Fitting an antibody to a HicB-like antitoxin

A lone cysteine sits in a loop of this target, a HicB-like antitoxin domain protein, between a glycine and a histidine. That loop, the neighboring strands and a helix form the site for our binder, an antibody Fv with heavy and light chains.

The target sequence: MQFNIIIEKDEDGWFVASVPALPGCHTQAQGMDDLLERIHEAIELYIDVQGVPSSDMVRSFVGVQIIDVETS

The starting design: VH: EVKLEESGGGLVQPGGSMKLSCATSGFAFYIFDMDWVRQSPEKGLEWVAEIKDKDYNYATYYAESVKGRFTISRDDSKRRVYLQMNTLRAEDTGIYYCTGIHNLIPGFEYWGQGTLVTVSA VL: DVVMTQTPLSLPVSLGNQASISCRSSQSLVYSRGNNFLHWYLQKPGQSPKLLIYKASKRESGVPDRFSGSGSGTDFTLKISRVEAEDLGVYFCSQSYQLPYTFGSGTKLEIK

Computed backbone of the complex, before any changes:
């Protein structure tokens, strides 16, 4: 089963991964290789405790866009 | 460097109130469920309260011995967690630690140094 | 509530020897895929507790490999293969399987 993950970097330089289909499934690491390993393990643990999500909670990946918006 | 620093402890009479604060830095606070754990010679380590992260709508949970008297809260923008303690009793005496859990490491990974709360006449 | 029972309560040991600490829970702490929500902490004198082992057998970052955890379900063991002076203090087990989270009463590791 495939899951989309979102990876962002915080102010302190931590990489943070979250899983949209699994609310509350997230972890942090200081390196990307470590983060990918950690989020994989976090997903497995989440599923062991809370079960496999319904298929309609998991979205097919299409892409990511960054859009600039004037806020001043 | 991960830091958790509790403050607000001290001496208080039974029936009194006190508010503890925990300032945190050096980790992704917003992905942690935050907890208070206290320690006394009589009861050892005792979980007190937890506040879940934003994905769980900041739901709160309390040990039965403090329910209705204590309120846990958090401010993610300031990376702080708080414990409001009302109607304090002698059995609430102990060192109060700020700590937390995230789903990969479901034990208490980071601990503050603790703040002493003494409830005595 | 889940009761956590540690034995022994006091463990005198000679430096360089093995130490073994037991933790028993009043109910199973394992999920169907083998994840045990049992954790071990060391509290050195004058310090706060520090996580050593999570999920029964996984070492926290920076914890030496002379520390190992084992067991599943209700019976768990922490082993220190060669005790060093910095290992002295009180060891606690805990469960986070269900609320309220609970701790063992501690095992004081001390020089014989």
């Amino acid at each position: 089963m495939q899951f989309n993950i979102i990876i962002e970097k915080d102010e302190d330089g931590w990489f943070v991964a979250s899983v949209p289909a699994l609310p509350g499934c997230h972890t942090q690491a200081q390196g990307m290789d470590d983060l990918l390993e950690r989020i994989h393990e976090a997903i497995e643990l989440y599923i062991d405790v809370q079960g496999v999500p319904s298929s309609d909670m998991v979205r097919s990946f299409v892409g990511v866009q960054i859009i600039d918006v004037e806020t001043s | 460097e991960v830091k958790l620093e509790e403050s607000g402890g001290g001496l208080v009479q039974p029936g009194g109130s006190m508010k503890l604060s925990c300032a945190t830095s050096g980790f992704a606070f917003y992905i942690f469920d935050m907890d208070w754990v206290r320690q006394s010679p009589e009861k050892g380590l005792e979980w007190v309260a937890e506040i879940k992260d934003k994905d769980y709508n900041y739901a709160t949970y309390y040990a039965e011995s403090v329910k209705g008297r204590f309120t846990i809260s958090r401010d993610d923008s300031k990376r702080r967690v708080y414990l409001q303690m009302n109607t304090l009793r002698a059995e609430d005496t102990g060192i109060y630690y700020c700590t937390g859990i995230h789903n990969l490491i479901p034990g208490f990974e980071y601990w503050g140094q603790g703040t002493l709360v003494t409830v005595s006449a | 509530d889940v009761v956590m029972t540690q034995t022994p309560l006091s463990l005198p040991v000679s430096l360089g020897n093995q130490a073994s600490i037991s933790c028993r829970s009043s109910q199973s702490l394992v999920y169907s895929r083998g994840n045990n929500f049992l954790h071990w902490y060391l509290q050195k004198p004058g310090q706060s507790p520090k996580l050593l082992i999570y999920k029964a057998s996984k070492r926290e970052s920076g914890v030496p490999d002379r520390f190992s955890g084992s067991g599943s379900g209700t019976d768990f063991t922490l082993k220190i293969s060669r005790v060093e002076a910095e290992d002295l203090g009180v060891y606690f087990c805990s469960q986070s399987y269900q609320l309220p989270y609970t701790f063992g009463s501690g095992t004081k590791l001390e020089i014989k």

All structures and binding outcomes here come from computation, and none has been measured. Numbering is sequential along each chain, with no antibody scheme applied. Binder residues are marked heavy or light, and the rest belong to the target.

At the start, the heavy chain's CDR-H1 loop lies along the target's strands, CDR-H2 meets the loop around G24, and CDR-H3 reaches between T27 and the helix. The light chain covers the helix from E41 to V49. In each round, a script makes one or more swaps in the working design, the best so far.

Would heavy G26N, H102G and L104I with light F37Q be a step backward? Heavy G26 hydrogen-bonds to W14 through backbone, heavy H102 bonds to T27, heavy L104 nestles among T27, R38, E41 and A42, and light F37 covers L45 and V49. Yes, predicted binding worsens sharply. No reliable bound arrangement emerges, and no single swap can be blamed.

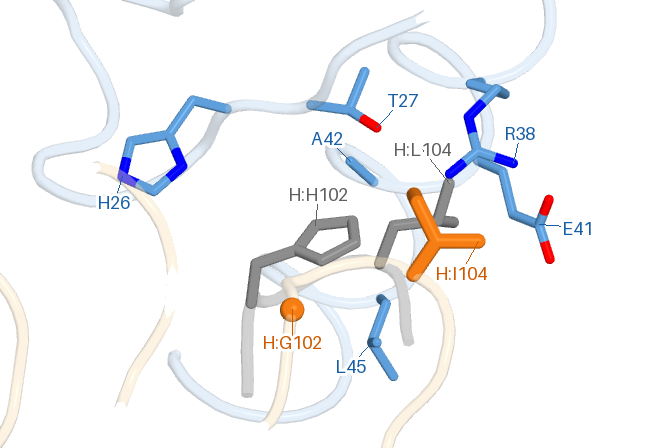
Heavy L104I and H102G near target T27, R38, E41 and A42, with old side chains gray, new ones orange and target residues blue. In every panel, a dashed line is a polar contact in that particular model; the description keeps to bonds found in a majority of the models.

Does light S32H help, hurt or make no difference? The serine, in CDR-L1, only grazes D48. The prediction is neutral. Histidine is just as distant a neighbor, so its ring apparently finds nothing to use.

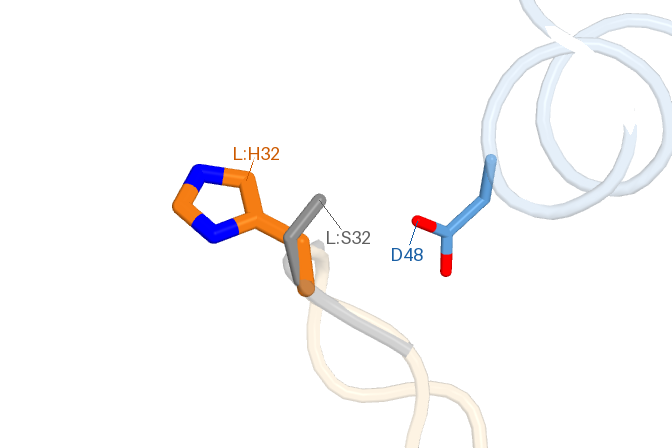
Light S32H beside target D48.

Where does heavy I31L with light S32G, G34R and F37Q belong: stronger binder, weaker binder or no change? Heavy I31 rests on V16, H26, T27 and Q28, light S32 and G34 skim D48, and light F37 covers L45 and V49. A much weaker binder is predicted, again without a dependable placement. Both collapses include light F37Q, so losing that nonpolar cover is a suspect, though it is never tested alone.

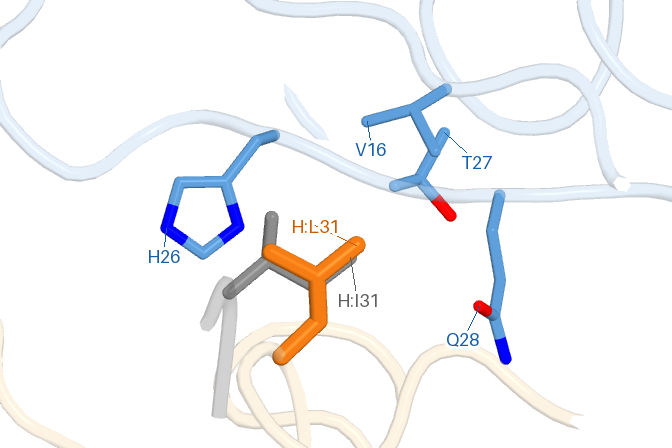
Heavy I31L among target V16, H26, T27 and Q28.

Would heavy N103F set this binder back? The CDR-H3 asparagine touches C25 and hydrogen-bonds to the backbone of H26 and A42. No, the model calls it a step forward. Phenylalanine gives up those bonds but fits against C25, A42, L45 and Y46. Heavy F32 also settles onto Q28, while heavy P106 leaves L45. Burying this nonpolar patch between loop and helix probably outweighs the lost bonds. The swap joins the working design.

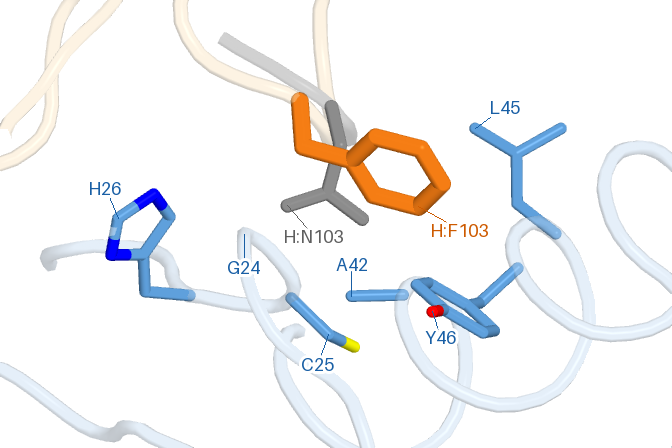
Heavy N103F with target C25, A42, L45 and Y46.

How would you rate heavy F32W: helpful, harmful or neutral? The CDR-H1 phenylalanine now lies against Q28. It hurts predicted binding. Tryptophan hydrogen-bonds to Q28, but heavy Y110 loses its own bond there, and heavy G26 loses a backbone bond to D12. The larger ring may unsettle its neighbors.

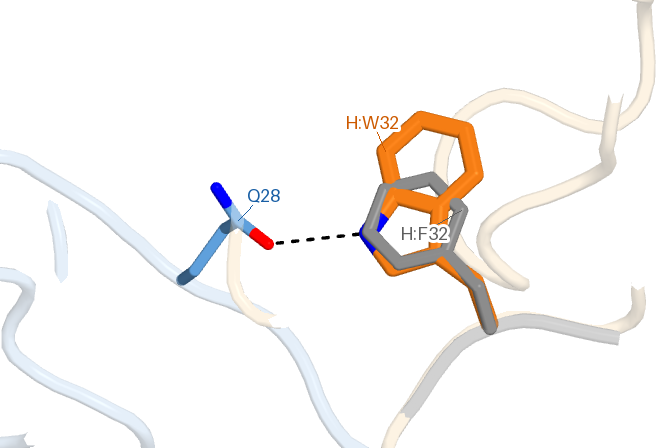
Heavy F32W next to target Q28.

Which bin takes heavy Y56E, F103Y, L104H and I105S: stronger, weaker or unchanged? Heavy Y56 touches G24 and bonds to the P23 backbone, heavy F103 fills its nonpolar patch, heavy L104 sits between T27 and the helix, and heavy I105 brushes R38. Weaker, by the prediction. The new tyrosine bonds to Q50 and the histidine to R38 and E41, but between them they abandon C25, T27 and A42, and the glutamate hardly reaches G24. Polar bonds seem a poor trade for that close fit, though the swaps cannot be separated.

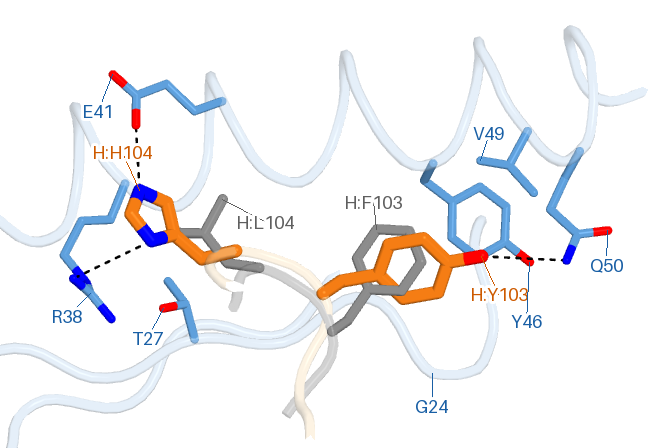
Heavy F103Y and L104H near target R38, E41, Y46 and Q50.

Would heavy D53E, I101M and H102E with light L29V be a step backward? Heavy D53 hydrogen-bonds to H26 and heavy H102 to T27, while heavy I101 and light L29 have no lasting hold on the target. No, predicted binding improves, despite the loss of backbone bonds to H26 and P23 elsewhere. Both glutamates keep their predecessors' partners, heavy E102 adds a salt bridge to R38, and the other new residues stay off the target. That charge pairing is a plausible reason, but the credit belongs to the group. All four swaps carry forward.

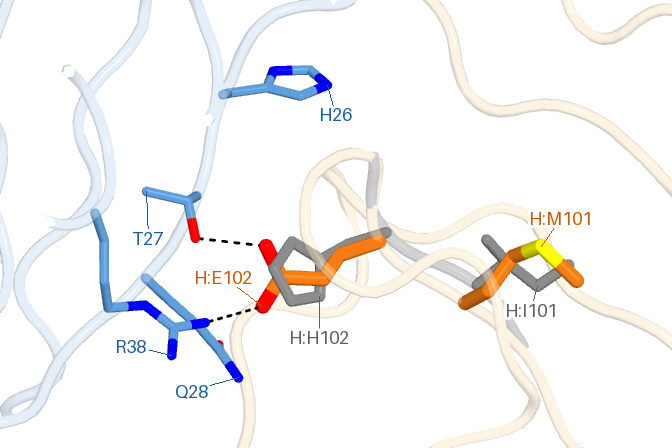
Heavy H102E and I101M near target T27 and R38.

Do heavy Y56D, E102S, F103N and L104I help, hurt or cancel out? Heavy Y56 leans on G24, and the three CDR-H3 residues hold T27, R38 and the nonpolar patch around A42. They hurt badly in the model. Aspartate and serine lose touch with the target, asparagine makes only a bond to the H26 backbone, and isoleucine keeps just R38 and E41. Losing the salt bridge and so much packing together likely explains the drop.

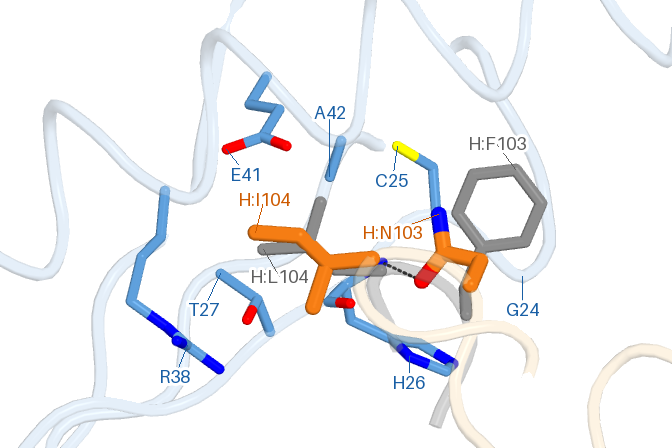
Heavy F103N and L104I near target C25, H26, R38, E41 and A42.

Is the design with light Y31G, R33L, K58N and E60A stronger, weaker or the same? Light Y31 lies over D48 and V49, and light R33 touches D48 with a backbone hydrogen bond. Light K58 and E60 now have no regular partner. It is predicted to be far weaker, and no convincing complex forms. Stripping the tyrosine ring from the helix end could be responsible, but so could the accompanying swaps.

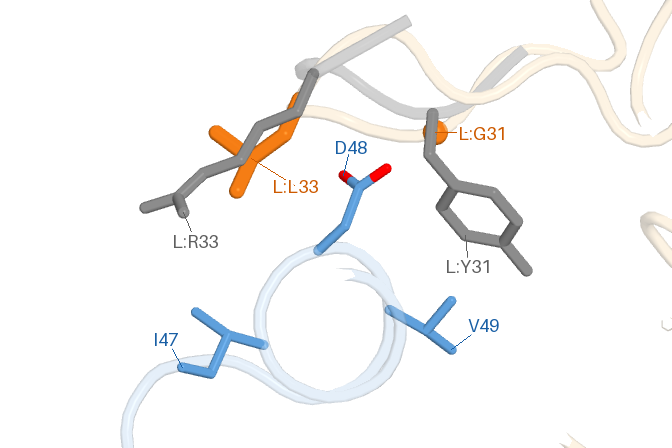
Light R33L and Y31G near target D48 and V49.

Would heavy Y56F cost this binder ground? The CDR-H2 tyrosine rests on G24. No, the prediction is more like standing still. Phenylalanine makes the same contact, suggesting the hydroxyl adds little. The working design keeps its tyrosine.

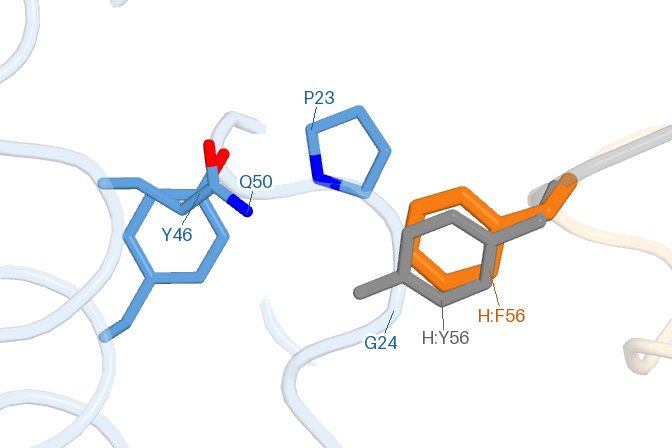
Heavy Y56F near target P23 and G24.

Is heavy I105L a help, a hindrance or neither? This CDR-H3 isoleucine makes only glancing contact with R38. A hindrance, the model says. Leucine has no consistent target contact, but so small a loss hardly explains the result. Isoleucine's branching close to the backbone may help shape the loop.

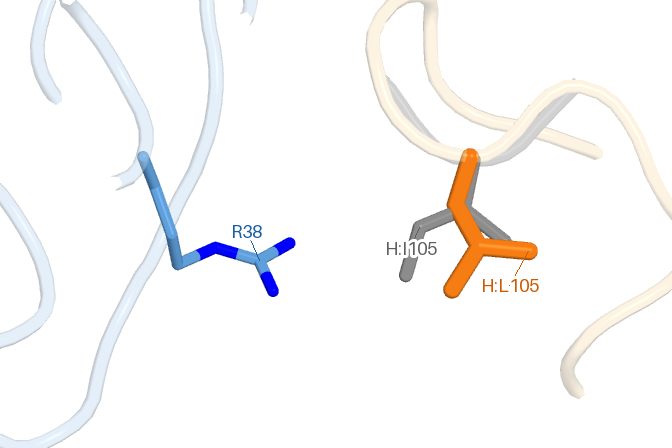
Heavy I105L near target R38.

How does heavy Y56R sort: stronger, weaker or no change? Again the ring against G24 is being replaced. No real change is predicted. Arginine passes loosely by P23, G24, Y46 and Q50. With both phenylalanine and arginine tolerated, this looks like a forgiving edge position, and tyrosine stays.

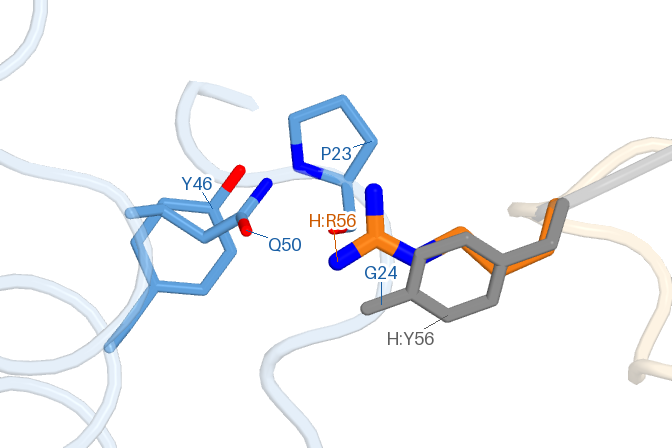
Heavy Y56R near target P23, G24, Y46 and Q50.

Would heavy E53Y be a move in reverse? The CDR-H2 glutamate hydrogen-bonds to H26. Yes, modelled binding worsens. Tyrosine keeps that bond, adds one to the G24 backbone and lies against both residues, while heavy I31 slips off Q28. The added contacts do not explain the decline; perhaps H26 prefers an acidic partner, or the ring displaces its neighbors.

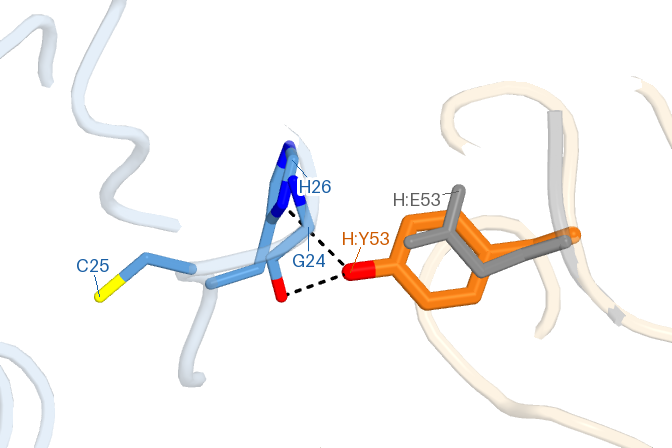
Heavy E53Y beside target G24 and H26.

Does heavy I31F help, hurt or come out even? The CDR-H1 isoleucine spans V16, H26, T27 and Q28. It hurts predicted binding severely. Phenylalanine loses Q28, and the packing of heavy Y30 on V16, heavy F32 on Q28 and heavy E102 on T27 goes too. New salt bridges from light K55 and K58 to E41 do not compensate. The ring seems too bulky for this snug spot on the strands.

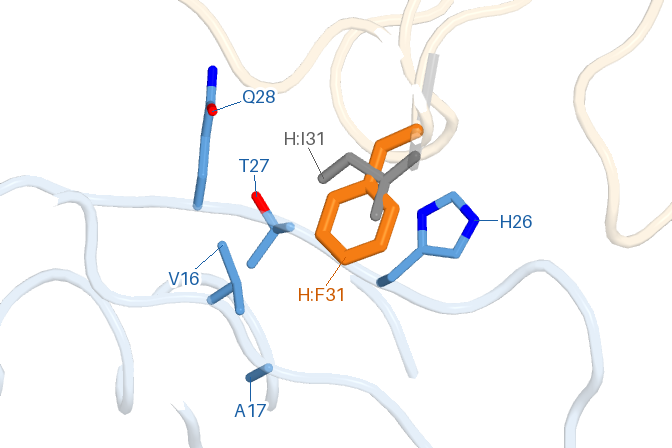
Heavy I31F among target V16, H26, T27 and Q28.

Which bin fits heavy L104W: stronger, weaker or unchanged? The leucine is tucked against T27, R38, E41 and A42. The computed answer is weaker. Tryptophan keeps those neighbors and adds hydrogen bonds to E41 and the R38 backbone, but the salt bridge from heavy E102 to R38 disappears. Its bulk may disrupt a pairing worth more than the new bonds.

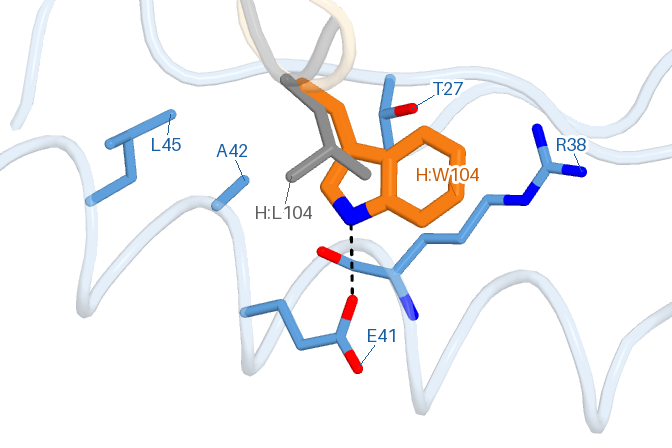
Heavy L104W with target T27, R38, E41 and A42.

Would heavy F103V be a step backward? The phenylalanine touches C25, A42, L45 and Y46. Yes, binding is expected to weaken. Valine reaches only A42, and neighboring contacts loosen at V16 and T27. Being nonpolar is apparently not enough, since the side chain must also span the patch.

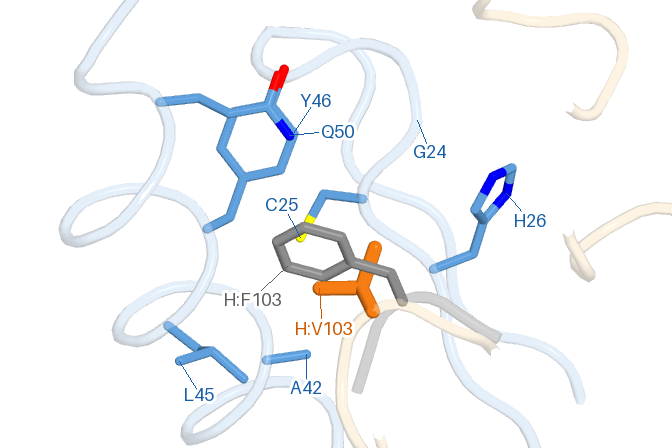
Heavy F103V near target C25, A42, L45 and Y46.

The best design overall comes from round seven and carries heavy D53E, I101M, H102E and N103F with light L29V. It is predicted to bind far better than the start, with moderate confidence in the modelled interface.

The final design: VH: EVKLEESGGGLVQPGGSMKLSCATSGFAFYIFDMDWVRQSPEKGLEWVAEIKEKDYNYATYYAESVKGRFTISRDDSKRRVYLQMNTLRAEDTGIYYCTGMEFLIPGFEYWGQGTLVTVSA VL: DVVMTQTPLSLPVSLGNQASISCRSSQSVVYSRGNNFLHWYLQKPGQSPKLLIYKASKRESGVPDRFSGSGSGTDFTLKISRVEAEDLGVYFCSQSYQLPYTFGSGTKLEIK

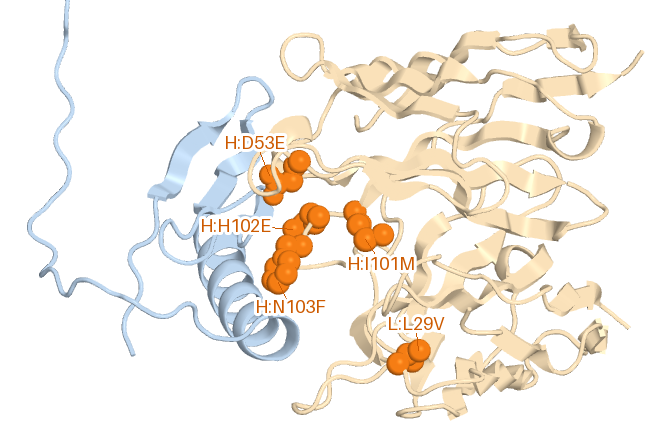
The whole final complex, with the target pale blue, the binder pale orange and side chains that differ from the start as orange spheres.

So what does this target want? The predictions favor phenylalanine at heavy 103, spanning C25, A42, L45 and Y46, with leucine at heavy 104 against T27 and the helix. On the strands they favor isoleucine at heavy 31 and phenylalanine at heavy 32. Acidic side chains appear to suit heavy 53, facing H26, and heavy 102, facing T27 and R38, though those glutamates arrived as part of a group. Light Y31, R33 and F37 cover the helix around L45, D48 and V49 and look worth keeping, on evidence from combined swaps only.

Heavy 56 and light 32 seem to allow some variety. The predictions argue against larger rings at heavy 31, 32, 53 and 104, a small side chain at heavy 103, and even leucine in place of heavy I105. They also discourage chasing extra hydrogen bonds at the expense of a close fit.